The target is adenylyl-sulfate kinase from Comamonadaceae.

Target sequence: MTSESERPALSPAPILWITGLSGVGKSTLARSLVAVLRAQGQRPLLLDGDELRQLLEAPEEQDSHLPAQRLQRAWRTARMAQWAALQGIPVIVATISLRHDVQAWSRAGLAPYAEILLQADLELLRRRKPALYGAPGGVPVPHVVGIDVVAEYPIRPELVLQQDFAEGSRSRHLDQALDLWLALRGQPLEAC

Starting minibinder: QLSSKEYIRIKMIEFYRRVREYRREYRRAERAAAGDDDEEGLEEDEEAFDEAFEEFLPAFLAL

A model of the two together, with the target as the first chain:
């Protein structure tokens, strides 16, 4: 009769945040991880950048790269992840969201919490997304993180993955992300 | 501006409905695997989830 089933508080579910510059492969890694986890019977919620723009911004704002709108998007994403995790839903986030203030808030207040930073040589990214990073003729797109906006990379990410787009890299990245996720799920919850 | 807040509100309600169905399946499967197949407990869990969203949405829209 003194069973823990009568206690109302549920343990917050983990949040894994995958971040990095546009084109680095965040969504590919996140979707692959979700697919493997689903095959193993887990069902994390994926918050992907494209879906988040549709949810968090009116159509007339979705093409804006202004710093204030990027910051608002980053905070809204963090609050959605928090809400879901508090409801017992494990969350994987795949966004650019390269802001130290949001990262510090997330790390301090969202537990269990881990960050993966996906990095690539900027020249590789220019080759893969020349319209964004190389601005081929016409008016360049202003406010590009990693070009004219400083990328505030995580200070202490649990995992840094180098993206070279070579054969085998996707498998290695997925294995490392899965190991981190399983370790994150196995962490004991702290009291209050 | 005002249309942006109402647009986001509508989208968040749509998101909530999708997550609610997803969560119900997830929680039912998780409880069954643990041998805890109490239908009343699942319904109470869903009510708590709904209440949490009702508290969350106004605060979220104020961001």
């Amino acid at each position: 009769m003194t069973s823990e089933s009568e206690r109302p508080a549920l343990s917050p579910a983990p949040i894994l945040w995958i971040t990095g510059l546009s084109g680095v492969g965040k969504s590919t890694l996140a979707r692959s991880l979700v697919a493997v986890l689903r095959a193993q019977g887990q069902r994390p919620l994926l918050l992907d950048g494209d879906e988040l723009r549709q949810l968090l911004e009116a159509p007339e704002e979705q093409d804006s790269h202004l710093p204030a709108q990027r910051l608002q998007r980053a905070w809204r994403t963090a609050r959605m992840a928090q809400w879901a995790a508090l409801q017992g839903i494990p969350v994987i986030v795949a966004t650019i969201s390269l802001r130290h203030d949001v990262q510090a808030w997330s790390r301090a207040g969202l537990a269990p919490y881990a960050e993966i930073l996906l990095q690539a040589d900027l020249e590789l990214l220019r080759r893969r997304k020349p319209a964004l990073y190389g601005a081929p003729g016409g008016v360049p797109v202003p406010h590009v993180v990693g070009i004219d906006v400083v990328a505030e990379y995580p200070i202490r990410p649990e995992l840094v993955l180098q993206q070279d787009f070579a054969e085998g890299s996707r498998s290695r990245h997925l294995d490392q992300a899965l190991d981190l996720w399983l370790a994150l799920r196995g962490q004991p919850l702290e009291a209050c | 501006q005002l249309s942006s807040k109402e647009y986001i509100r509508i989208k968040m309600i749509e998101f909530y409905r999708r997550v609610r169905e997803y969560r119900r399946e997830y929680r039912r499967a998780e409880r069954a695997a643990a041998g805890d197949d109490d239908e009343e407990g699942l319904e109470e869990d869903e009510e708590a989830f709904d209440e949490a969203f009702e508290e969350f949405l106004p605060a979220f829209l104020a961001l």

All structures and binding changes here are computational predictions, not measurements.

The first mutant is I8L+Y26D. In the binder's first helix, I8 rests on target L56 and E57, and Y26 on target R43 and P90. The predicted binding verdict is neutral, so the starting design remains the current lead. L8 keeps only target L56, D26 merely grazes target R43 and I89, and binder Y16 gains target W83. The lost packing may be minor, or offset by that gain.

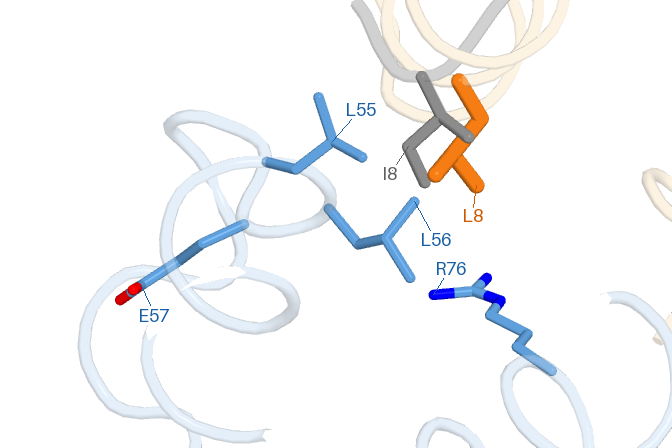
I8L beside target L55, L56, E57 and R76, with the old side chain gray, the new one orange and target residues blue. Only one of the repeated predictions is pictured each time, with dashes for its possible hydrogen bonds; some don't hold up in repeat predictions, and the text doesn't count them.

In Y7R+E25D, Y7 hydrogen-bonds to the backbone of target Q54 and lies along E57, A58 and P59, while E25 forms a salt bridge with target R43. The mutant shows improved predicted binding and becomes the current lead. R7 keeps only target A58, the salt bridge goes, and binder S4 loses its hydrogen bond to target E61. Binder M12 and L63 gain target L56 and W75, respectively, so hydrophobic packing may outweigh the polar losses.

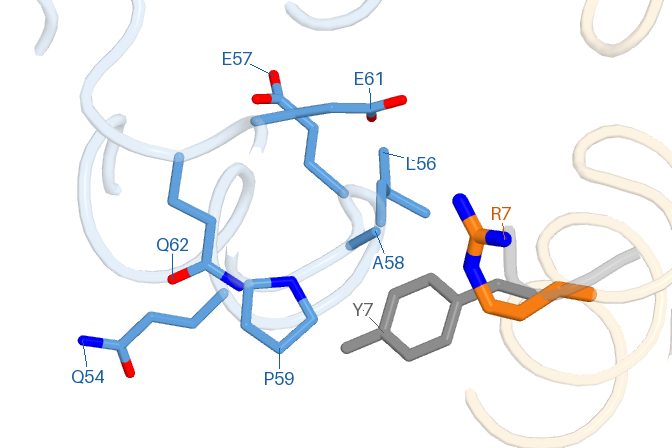
Y7R near target Q54, E57, A58 and P59.

A52M+L63E changes A52, which grazes target W83 and Q87 from the second helix, and the terminal L63, which packs against target W75, R76 and R79 and hydrogen-bonds to Q72 through its backbone. In silico, this looks like a large downgrade. No reliable bound pose emerges. Putting a charge in place of leucine could be responsible, as could crowding at position 52.

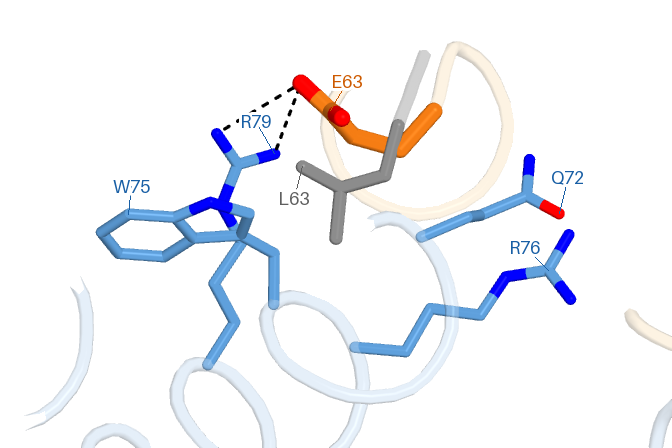
L63E beside target Q72, W75, R76 and R79.

In R7K+F56V, R7 touches target A58, and F56 in the second helix spans target R79, M80 and W83. With both mutations in place, the binder is predicted to fall far short of the current lead. Its placement is uncertain, but losing the aromatic ring seems a likelier cause than exchanging two basic residues.

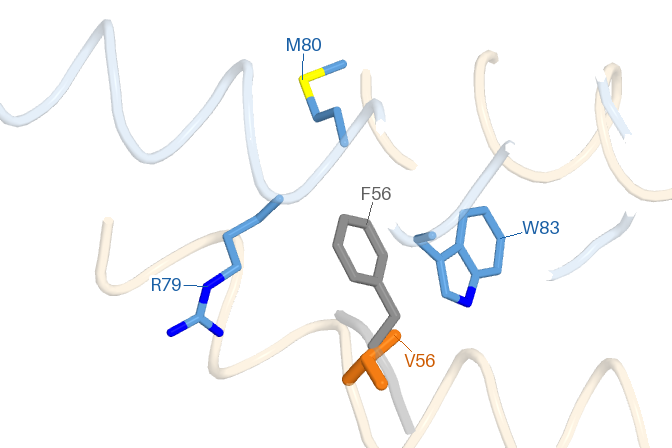
F56V with target R79, M80 and W83.

F60S+L63H replaces F60, which sits against target L56, R76 and M80, and L63, against target W75, R76 and R79. The expected effect on affinity is strongly detrimental. There is no dependable pose to inspect, though two polar substitutions plausibly strip the binder's C-terminal end of its hydrophobic grip.

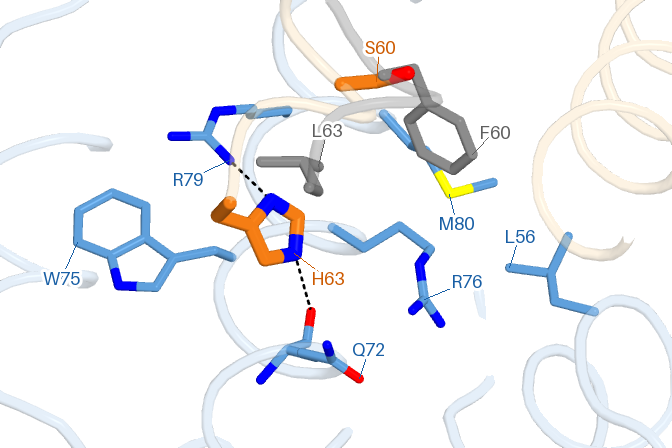
F60S+L63H among target L56, W75, R76, R79 and M80.

D45Y+L63H pairs the same terminal mutation with one at second-helix D45, which only brushes target L10. The computed verdict is strongly unfavorable. Y45 reaches target P8 and L10, while H63 keeps target Q72 and R79, adding a hydrogen bond to the latter, but gives up W75 and R76. Binder M12, F56 and F60 also shed contacts. The additions apparently cannot replace the lost packing.

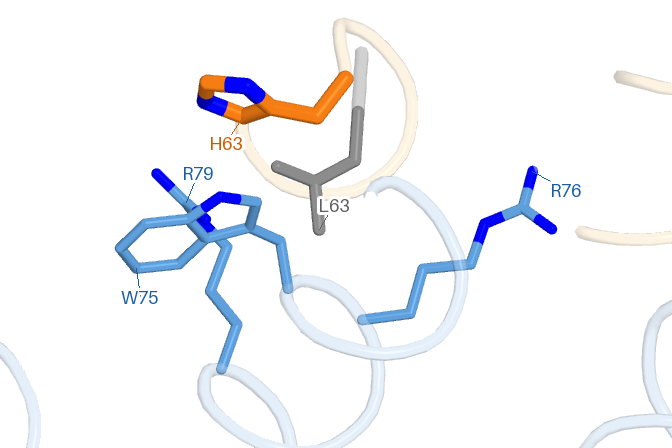
L63H beside target W75, R76 and R79.

A52R+F56I alters A52, at the edge of target W83 and Q87, and F56, on target R79, M80 and W83. The mutant shows sharply reduced predicted binding and cannot be placed with confidence. Like valine, branched isoleucine may be a poor substitute for a flat ring, although the bulky arginine could also interfere.

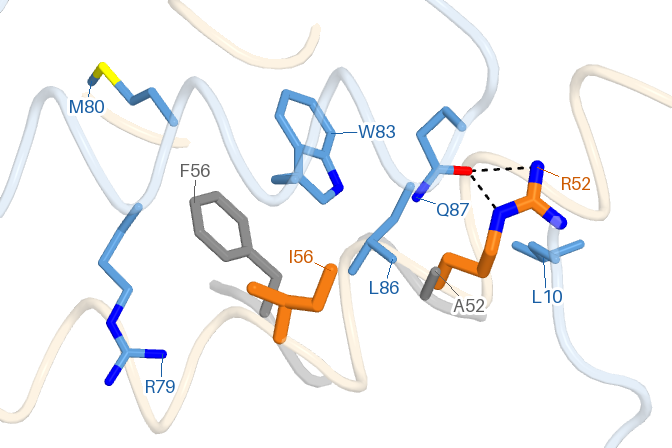
A52R+F56I near target R79, M80, W83 and Q87.

In K11L+A59V, first-helix K11 leans on target L55, and second-helix A59 skims target R79. The calculation points to a large downgrade. L11 touches both target L55 and L56, and V59 stays marginal. Despite gains at binder F15 and V19, M12 loses target L56 and M80, suggesting that the new leucine disturbs its neighbor's packing.

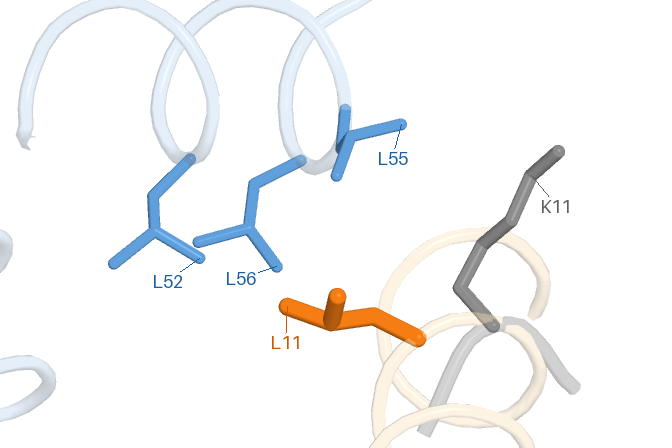
K11L beside target L52, L55 and L56.

F56H+F60R replaces two phenylalanines that together cover target L56, R76, R79, M80 and W83. The binder is predicted to underperform the current lead by a wide margin. No trustworthy pose results. Polar side chains probably suit this patch poorly, and R60 would bring positive charge close to the target's arginines.

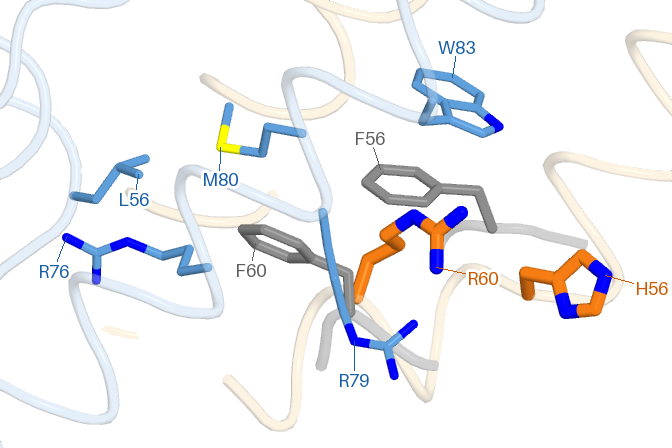
F56H+F60R with target L56, R76, R79, M80 and W83.

K11L+Y26L changes K11, on target L55, and Y26, which in the current lead rests on target P90. The expected effect on affinity is severely detrimental. L11 again adds target L56, while L26 only skirts target G88. Binder F56 loses target M80 and binder F60 loses target L56, so K11L again coincides with disrupted hydrophobic packing, though it is not tested alone.

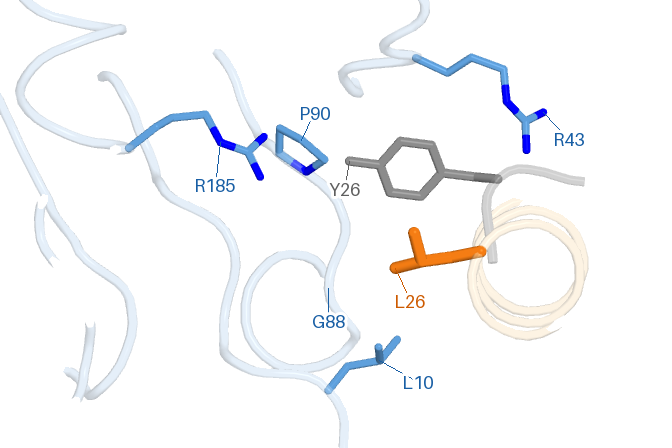
Y26L near target R43, G88 and P90.

R23Y+Y26L combines that replacement of Y26 with one at first-helix R23, which packs against target Q87 and I89 and hydrogen-bonds to the Q87 backbone. The predicted verdict is favorable, and the mutant becomes the current lead, retaining Y7R+E25D. Y23 lies against target Q87 without the hydrogen bond, L26 takes over target I89, and binder R7 leaves target A58. Leucine against isoleucine is a plausible hydrophobic gain, perhaps dependent on Y23 sitting one turn away.

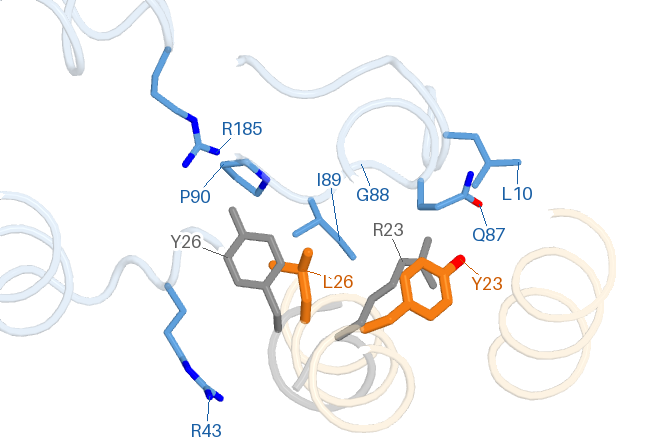
R23Y+Y26L beside target Q87, G88, I89 and P90.

In Y22A+F60S, first-helix Y22 lies across target R43 and I89, and F60 across target R76 and M80. The mutant shows greatly reduced binding in the model. A22 retains only target I89, S60 hardly reaches target R76, and binder M12 loses target L56 and M80. Both replacements seem too small to fill the space the rings leave.

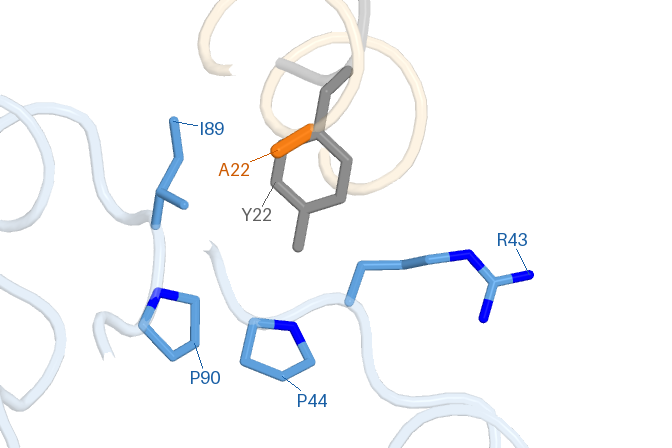
Y22A with target R43, P44, I89 and P90.

F56Y+A59F adds a hydroxyl to the ring covering target R79, M80 and W83, and enlarges the alanine near target R79. In silico, it looks like a major downgrade. Y56 holds only target W83, and F59 finds no stable partner. The hydroxyl may fit poorly, or the new neighboring ring may displace Y56.

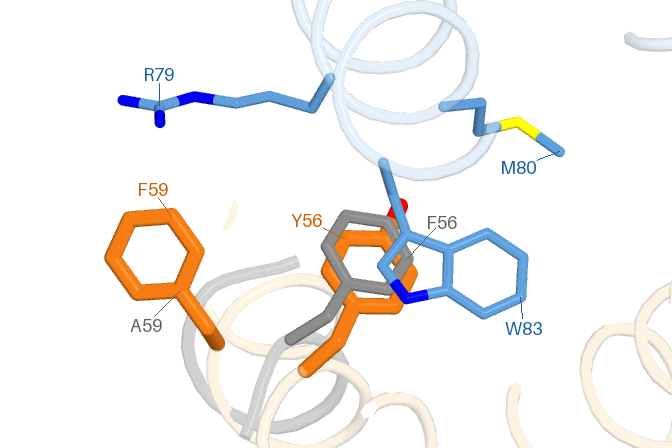
F56Y+A59F near target R79, M80 and W83.

M12L+L63S replaces M12, on target L56 and M80, and L63, on target W75, R76 and R79. The binder is predicted to underperform the current lead. L12 keeps only target L56, S63 just grazes target Q72 and R79, and binder V19 loses target W83. Shorter reach at either position could explain the decline.

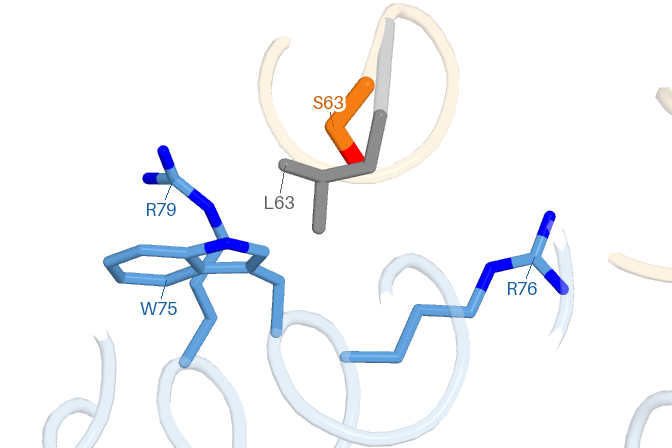
L63S beside target W75, R76 and R79.

In F49R+A59V, second-helix F49 packs against target W83 and Q87, while A59 lies at the fringe of target R79. The expected effect on affinity is strongly detrimental. R49 retains only target Q87, V59 adds little, and binder Y23 and L26 lose target Q87 and I89. F49 may therefore both cover the tryptophan and brace the first helix.

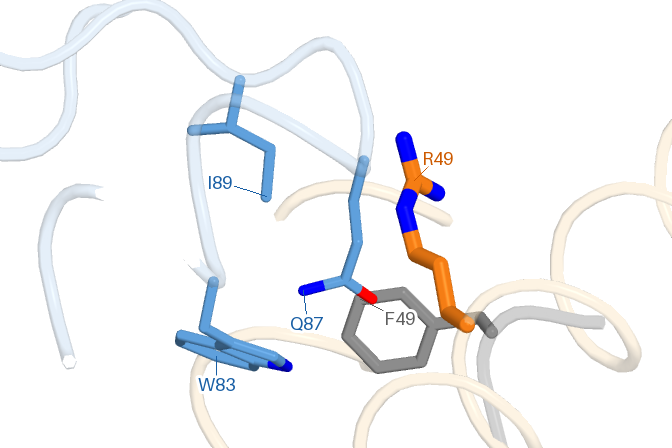
F49R with target W83, Q87 and I89.

R18H+F60Y changes first-helix R18, now only lightly touching target L45, and F60, on target R76 and M80. The computed verdict is unfavorable. H18 makes no lasting contact, while Y60 keeps both partners. The contacts do not clearly explain the drop.

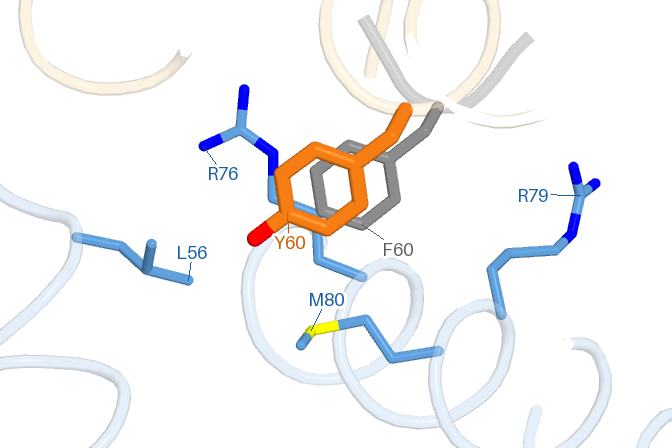
F60Y beside target L56, R76, R79 and M80.

The best design overall carries Y7R+R23Y+E25D+Y26L. It is predicted to bind far better than the start, with a confidently modelled interface.

Final sequence: QLSSKERIRIKMIEFYRRVREYYRDLRRAERAAAGDDDEEGLEEDEEAFDEAFEEFLPAFLAL

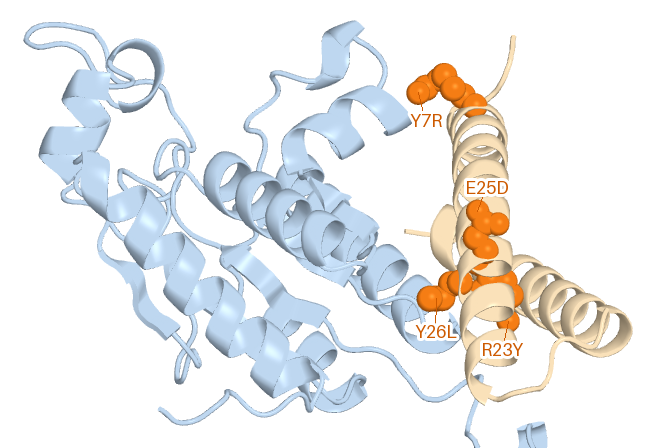
The final complex, with the target pale blue, the binder pale orange and side chains that differ from the start as orange spheres.

The predictions favor a broad hydrophobic face centered on target M80 and W83. On the binder's second helix, that means phenylalanine at 49, 53, 56 and 60, followed by L63 against target W75, R76 and R79. On the first helix, aromatic F15 covers target L47, M80 and W83, V19 adds nonpolar contact with W83, and the long, flexible K11 and M12 reach target L55, L56 and M80. Farther along, aromatic Y22 and Y23 and aliphatic L26 meet target R43, Q87 and I89.

The predictions tolerate losing polar contacts at binder positions 7, 23 and 25. They disfavor mutants that shrink the interface rings, make F49, F56, F60 or L63 more polar (even with tyrosine at 56 or 60), or put leucine at 11 or 12. Added bulk at 45, 52 or 59 rescues none of these. Because every mutation comes paired with another, each single-position preference remains an inference.